# A minibinder on the helices and loops of H-NS

The binder covers a long helical face of its target, where hydrophobic side chains lie among lysines and arginines, and reaches onto the loops of a region further along the chain. The target is an H-NS histone family protein from Thiorhodovibrio, and the binder has 69 residues, forming two helices joined by an acidic loop. Every structure and binding change here is a computer prediction, not an experimental observation.

Target sequence: MEYQELHEQLKVLEEQKAEISRALQAKRNDRKKELVAEFKARIKEEGFDFDEVCGSPGKGRSRQSGARNYPVYVAKDDADCVYVRGPLPGWMKEKMSALGLNPGVKEDRERFKSDYMVVKD

Starting binder: SRIATLLAIVRETASAMYEVMEEEDEEEDEEDGEDGDGDDDDDDDRIFRDLVDILSDLKDDLEDALEND

Here is the predicted structure of the unmutated complex.
């Protein structure tokens, strides 16, 4: 008797957790939109044109997207850990921190790429 | 200089965007391995991720420009 009641209560709590998770994700999506809009406003106030600085993010395929020449880095100890450019993935931040390297410092990022990664053609 | 001003804005914006992405990673423990084919349907999220990539690239270019000077 008590076990069945506890099981039903757990199921209700799981449903409430799912609802809260969806609400948190919606708030996170709102924050993403705010950050994009804030960036556009800040650069416009400084006299920059958003299209000139960033192009058209999210506009889809560009005929020139394949003209960029970015080296591809692969971790020496894990061929599934690949990095090209953009924000550092969580695995890369973790490995750098474990080695005492600061992911926010460009020289430390270059040292990590040189010592622990290889460039793929 | 205008390069330094733009870099400051890009750094602040990218830092805030990284913080949102880190919160997303902490909350979604089951979704990080999915190569979703539904990403094209979510334009707002795609615009955000594209802008993060662009700002990260721009940050590196601006840092290089200041270092070469």
């Amino acid at each position: 008797m008590e076990y069945q009641e506890l099981h039903e209560q757990l199921k209700v709590l799981e449903e409430q957790k799912a609802e809260i998770s969806r609400a948190l994700q919606a708030k996170r999506n709102d924050r993403k939109k705010e950050l994009v809009a804030e960036f556009k406003a800040r650069i416009k106030e400084e006299g920059f044109d958003f299209d000139e600085v960033c192009g058209s993010p999210g506009k889809g395929r560009s005929r020139q997207s394949g003209a960029r020449n970015y080296p591809v880095y692969v971790a020496k100890d894990d061929a599934d850990c690949v990095y090209v450019r953009g924000p550092l993935p969580g695995w890369m931040k973790e490995k750098m921190s474990a080695l005492g390297l600061n992911p926010g410092v460009k020289e430390d990022r270059e040292r990590f790429k040189s010592d622990y990664m290889v460039v793929k053609d | 200089s205008r390069i330094a001003t733009l870099l400051a804005i890009v750094r602040e914006t990218a830092s805030a965007m990284y913080e949102v992405m880190e919160e997303e990673d902490e909350e979604e423990d089951e979704e990080d391995g999915e190569d979703g084919d539904g990403d094209d349907d979510d334009d707002d999220d795609r615009i955000f991720r594209d802008l993060v990539d662009i700002l990260s690239d721009l940050k590196d270019d601006l840092e290089d420009a200041l270092e070469n000077d």

Each step makes one or more swaps in the best design so far and is judged against it. Swaps are always in the binder.

## The helical face and nearby loops

Step 1. Is predicted binding impaired by Thr13Ser, Met17Ala, Glu22Ile and Asp50Ile?

Result: Yes, severely, and the swaps are dropped. In the starting binder, Thr13 and Met17 of the first helix rest on target Phe39 and Leu35, Glu22 forms a salt bridge with target Lys93, and Asp50 of the second helix hydrogen-bonds to the backbone of target Gly58. The variant has no reliable bound structure. Shrinking the packing residues and removing the polar partners could both hurt, but the blame cannot be divided.

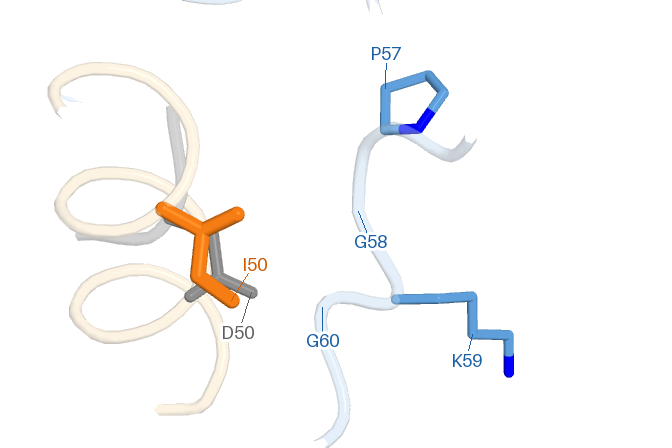
The binder's Asp50Ile swap near target Pro57 and Gly58, with the old side chain gray, the new one orange and target residues blue. The close-ups each come from a single predicted structure, whose polar contacts are dashed; only those that persist from model to model count as bonds in the text.

Step 2. Is Glu27Leu with Glu28Leu a predicted upgrade over the best design so far?

Result: No, it's a sideways move, and is not kept. Late in the first helix, binder position 27 trades its salt bridge with target Arg28 for packing against that arginine, which may be an even exchange. Binder position 28 makes no lasting contact either way.

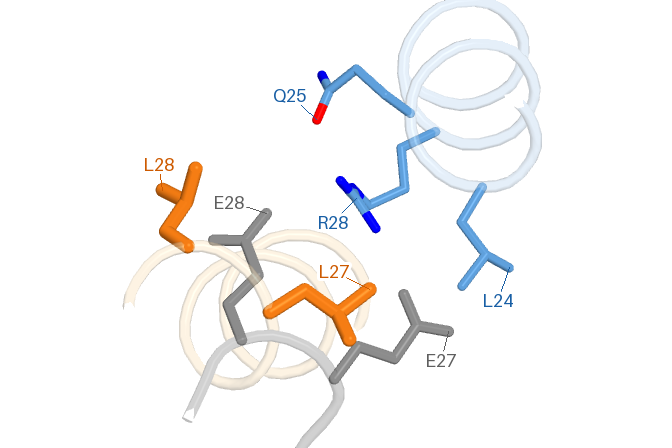
The binder's Glu27Leu and Glu28Leu swaps near target Leu24, Gln25 and Arg28.

Step 3. Should Ala14Leu, Asp39Ala, Ser56Met and Lys59Glu together be expected to gain binding?

Result: Yes, the model shows a gain, and all four carry forward. Binder Lys59 sits near target Arg109, positive beside positive, whereas Glu59 just brushes target Lys106. Binder Met56 keeps the serine's contact with target Gly86 and also reaches target Arg85, which gains a salt bridge from binder Asp53. Binder positions 14 and 39 have no steady partner. Less repulsion and more packing are plausible causes, though neither is isolated.

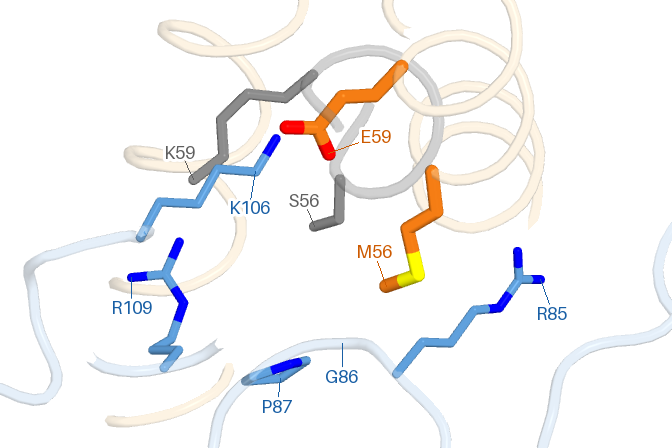
The binder's Ser56Met and Lys59Glu swaps near target Arg85, Gly86, Lys106 and Arg109.

## The flanks of both binder helices

Step 4. Do Glu28Phe and Ile54Val impair modelled binding?

Result: No, it's preserved, and the best design so far stands. Binder Glu28, which in this design pairs with target Arg28, becomes a phenylalanine with no regular partner. In the second helix, the smaller Val54 still touches target Cys54 but lets go of target Pro57. Neither lost contact seems essential.

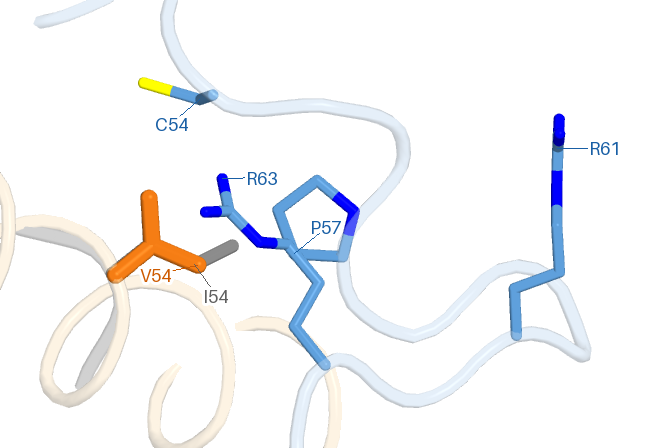
The binder's Ile54Val swap near target Cys54 and Pro57.

Step 5. Is Glu24Asp an upgrade for predicted binding?

Result: No, it comes out level and is set aside. Binder Glu24 lies against target Arg28 and pairs with target Lys32, while the shorter aspartate forms salt bridges with both. This basic patch appears to accept either acid.

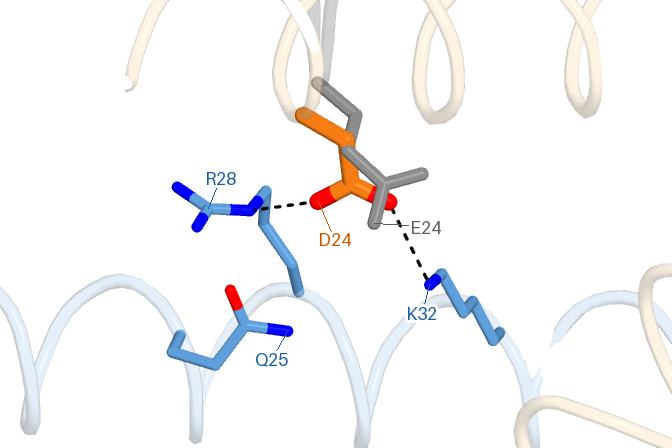
The binder's Glu24Asp swap near target Arg28 and Lys32.

Step 6. Should Asp25Arg be considered a gain-of-binding variant in the model?

Result: No, it is neutral and is not adopted. Binder Asp25 has no stable contact, while the long arginine reaches the backbone of target Leu88 and makes a hydrogen bond. Such a bond may do little more than replace one with water.

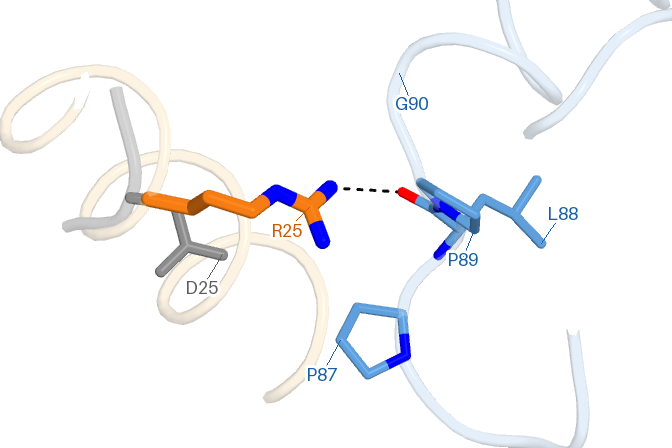
The binder's Asp25Arg swap near target Pro87 and Leu88.

## The loops and the charged rim

Step 7. Is computed binding impaired by Ser15Glu and Asp60Pro?

Result: Not at all; it's enhanced, and both swaps stay. Binder Ser15 has no steady partner, but Glu15 forms a salt bridge with target Arg109. Binder Asp60 only grazes target Arg68 and Tyr70, whereas proline packs on both and its backbone hydrogen-bonds to that arginine. Proline usually strains a helix, but here its ring may suit the flat tyrosine. Binder Glu22 also settles against target Leu88, so the gain has several possible sources.

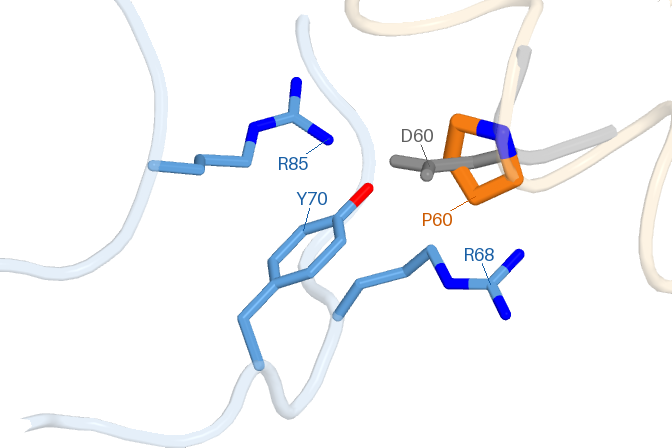
The binder's Asp60Pro swap near target Arg68, Tyr70 and Arg85, with the old binder laid onto the new pose.

Step 8. Are Glu24Arg and Glu26Ala an upgrade over the best design so far?

Result: No, they are a predicted downgrade and are discarded. Binder position 24 goes from a salt bridge with target Lys32 to a positive charge beside it, and Ala26 gives up the glutamate's bridge to target Lys93. Since aspartate is tolerated at 24, the charge there probably matters more than the length, although either swap could cause the loss.

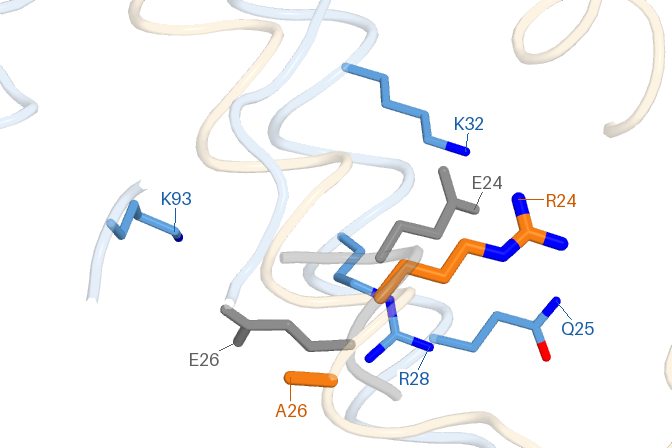
The binder's Glu24Arg and Glu26Ala swaps near target Arg28, Lys32 and Lys93.

## The hydrophobic strip and its borders

Step 9. Should Leu6Phe be expected to gain binding?

Result: No, it loses predicted binding, so leucine stays. Early in the first helix, binder Leu6 packs against target Phe48. Phenylalanine keeps that contact and adds target Phe39, Ile43 and Val53. The added contacts do not explain the loss; perhaps the rigid ring fits this hydrophobic cluster less comfortably.

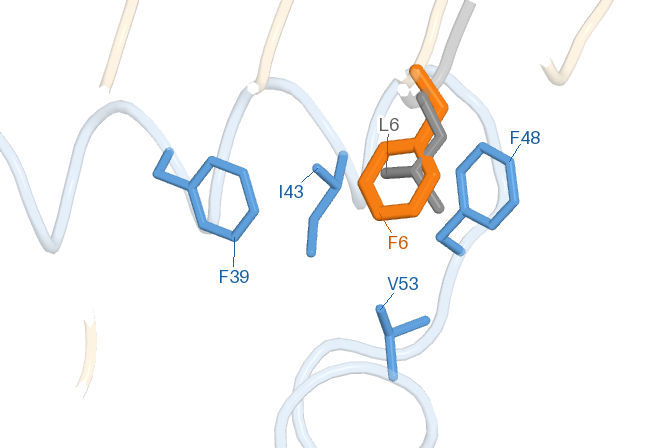
The binder's Leu6Phe swap among target Phe39, Ile43, Phe48 and Val53.

Step 10. Do Glu15Ser and Ile54Thr impair predicted binding?

Result: No, it's about the same, and neither is kept. Binder Ser15 loses the bridge to target Arg109, and Thr54, like valine before it, retains target Cys54 but not Pro57. Undoing the swap at 15 without evident cost hints that Pro60 matters more in step 7, though the accompanying threonine leaves this uncertain.

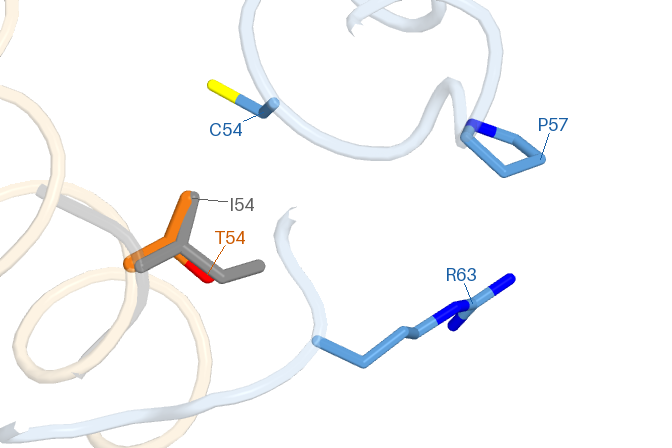
The binder's Ile54Thr swap near target Cys54 and Pro57.

Step 11. Is Leu6Glu with Ile9Leu an upgrade for modelled binding?

Result: No, it's a steep downgrade and is rejected. Binder Leu6 rests on target Phe48, and Ile9 on target Phe39, Arg42 and Ile43. After the swaps, the model cannot place the binder with confidence. Burying a charge among hydrophobic groups is costly, making Glu6 the likelier cause, but the altered branching at 9 may contribute.

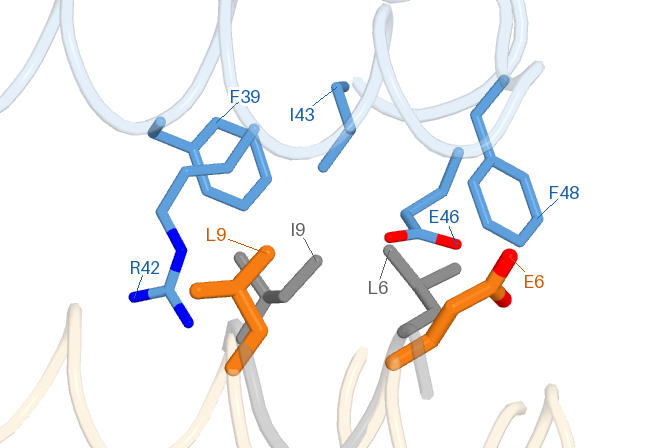
The binder's Leu6Glu and Ile9Leu swaps near target Phe39, Arg42, Ile43 and Phe48, with the variant laid onto the earlier design's pose.

Step 12. Should Glu12Ala count as a gain-of-binding variant?

Result: No, predicted binding is neutral, and glutamate stays. Binder Glu12 forms a salt bridge with target Arg42, which alanine scarcely reaches. The bridge seems dispensable, perhaps because water competes for both charges.

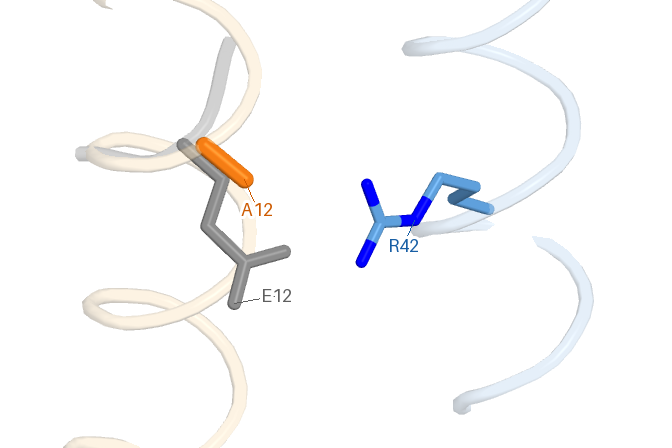
The binder's Glu12Ala swap beside target Arg42.

Step 13. Is modelled binding impaired by Met17Gln?

Result: Yes, impaired, and the swap is dropped. Binder Met17 touches target Leu35 only lightly in this design, and so does glutamine, so these contacts leave the loss unexplained. A polar amide may suit the leucine less well than methionine does. A need for a sizeable nonpolar group would also fit step 1, which includes alanine here.

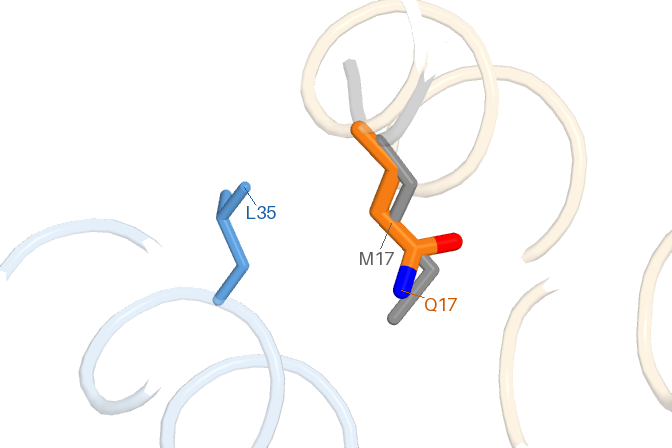
The binder's Met17Gln swap beside target Leu35.

## Along the target's long helix

Step 14. Is Glu27Ala an upgrade over the best design so far?

Result: Yes, it's a predicted upgrade and carries forward. Binder position 27 loses its salt bridge and now hardly touches target Arg28. Elsewhere, binder Glu24 gains a hydrogen bond to target Gln25, and binder Glu67 a bridge to target Arg68. Removing the charge may not be the whole story, since leucine here brings no gain in step 2, albeit with a second swap. A small side chain may let its neighbours settle better.

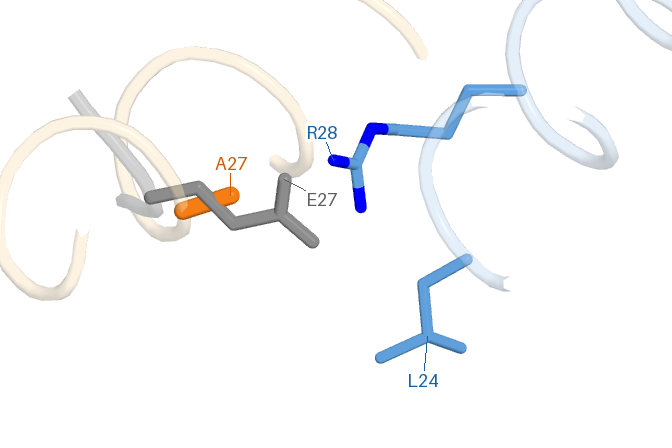
The binder's Glu27Ala swap near target Leu24 and Arg28.

Step 15. Should Ile47Glu with Leu51Met be considered a gain-of-binding variant?

Result: Yes, it gains computed binding, and both swaps are kept. In the second helix, binder Glu47 retains the isoleucine's packing on target Val36 and adds a salt bridge to target Lys40. Binder Met51 meets the same target residues as leucine: Val36, Phe39 and Phe50. The new charge pair or methionine's flexible fit could be responsible.

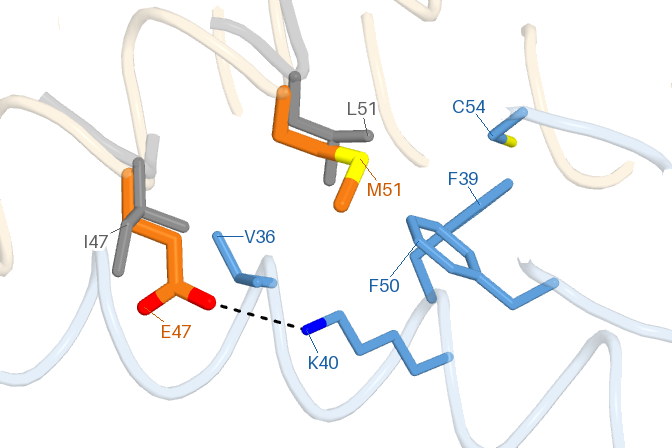
The binder's Ile47Glu and Leu51Met swaps near target Val36, Phe39, Lys40 and Phe50.

Step 16. Is predicted binding impaired by Tyr18Lys and Asp44Trp?

Result: Yes, greatly, and both are discarded. Binder Tyr18 lies on target Gly86 and Pro87, but lysine finds no lasting partner. Binder Trp44 packs on target Asn29 and Lys33, without the aspartate's salt bridge to that lysine. The binder shifts, and its Glu15 and Glu22 lose contacts with target Arg109, Pro87 and Leu88. The tyrosine may anchor this side, though the bulky tryptophan could also drive the shift.

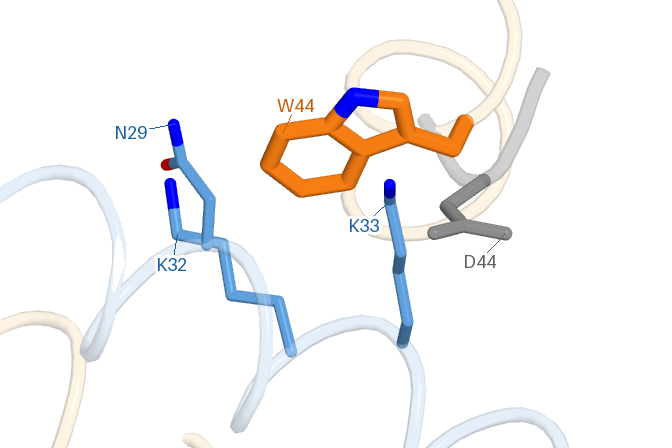
The binder's Asp44Trp swap near target Asn29, Lys32 and Lys33.

Step 17. Are Glu31Ala and Glu47Tyr an upgrade for computed binding?

Result: No, they are a sideways move and are left out. Binder position 31 has no steady contact before or after. Binder Tyr47 replaces the salt bridge to target Lys40 with a hydrogen bond and spreads over target Val36, Pro57 and Gly58. The broader contact brings no evident benefit.

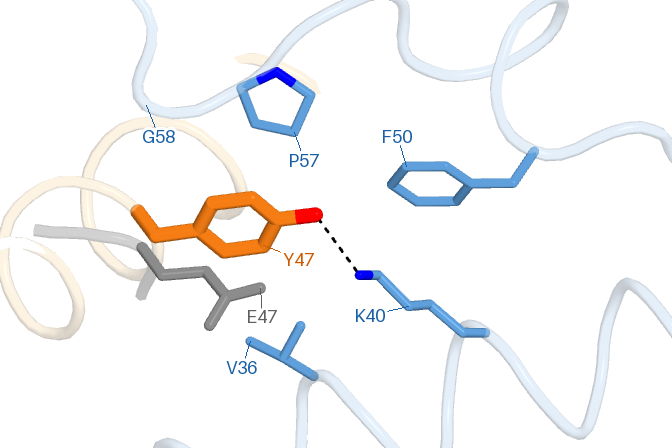
The binder's Glu47Tyr swap near target Val36, Lys40, Pro57 and Gly58.

Step 18. Should Glu47Thr be expected to gain binding?

Result: No, the prediction is neutral, and glutamate stays. Binder Thr47 loses the bridge to target Lys40 and only skims target Val36. With glutamate, tyrosine and threonine faring alike, the bridge looks optional, which points indirectly to Met51 for the gain in step 15.

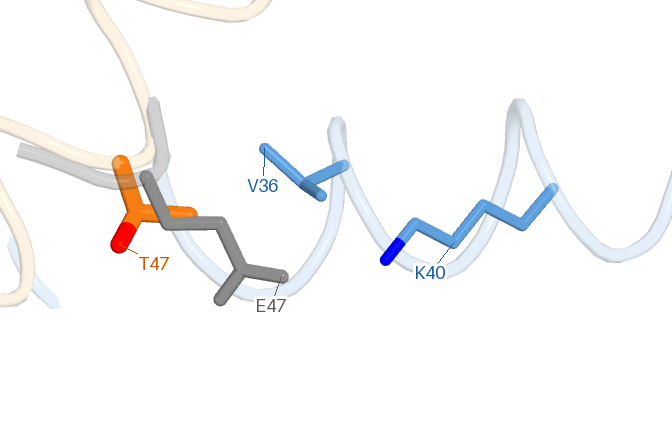
The binder's Glu47Thr swap near target Val36 and Lys40.

## The whole interface

The best design overall comes from step 15 and carries Ala14Leu, Ser15Glu, Glu27Ala, Asp39Ala, Ile47Glu, Leu51Met, Ser56Met, Lys59Glu and Asp60Pro. It is predicted to bind far better than the start, with a confidently modelled interface.

Final binder: SRIATLLAIVRETLEAMYEVMEEEDEAEDEEDGEDGDGADDDDDDREFRDMVDILMDLEPDLEDALEND

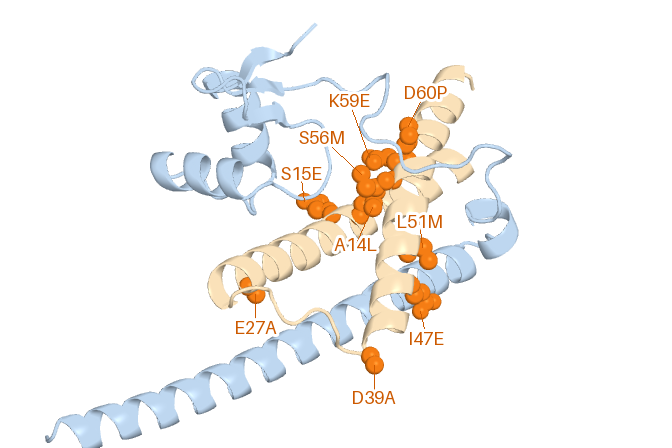
The final complex, with the target pale blue, the binder pale orange and side chains that differ from the start shown as orange spheres.

What does this target want? The predictions favor well-fitted, largely nonpolar side chains along target Leu35, Val36, Phe39, Ile43, Phe48 and Phe50, supplied by binder Leu6, Ile9, Val10, Thr13, Met17, Met51 and Leu55. At the target's loops, they favor keeping binder Tyr18 on Pro87, Met56 on Arg85 and Pro60 on Tyr70, though none of these is tested alone.

Around the basic rim, the favored designs have acids at binder positions 22, 24, 26, 44 and 59, and a small alanine at 27. Not every salt bridge counts: those from binder positions 12, 15 and 47 appear expendable, and 54 accepts smaller residues. The predictions argue against an aromatic ring or a charge at binder position 6, a polar amide at 17, and positive charges facing the target's lysines and arginines.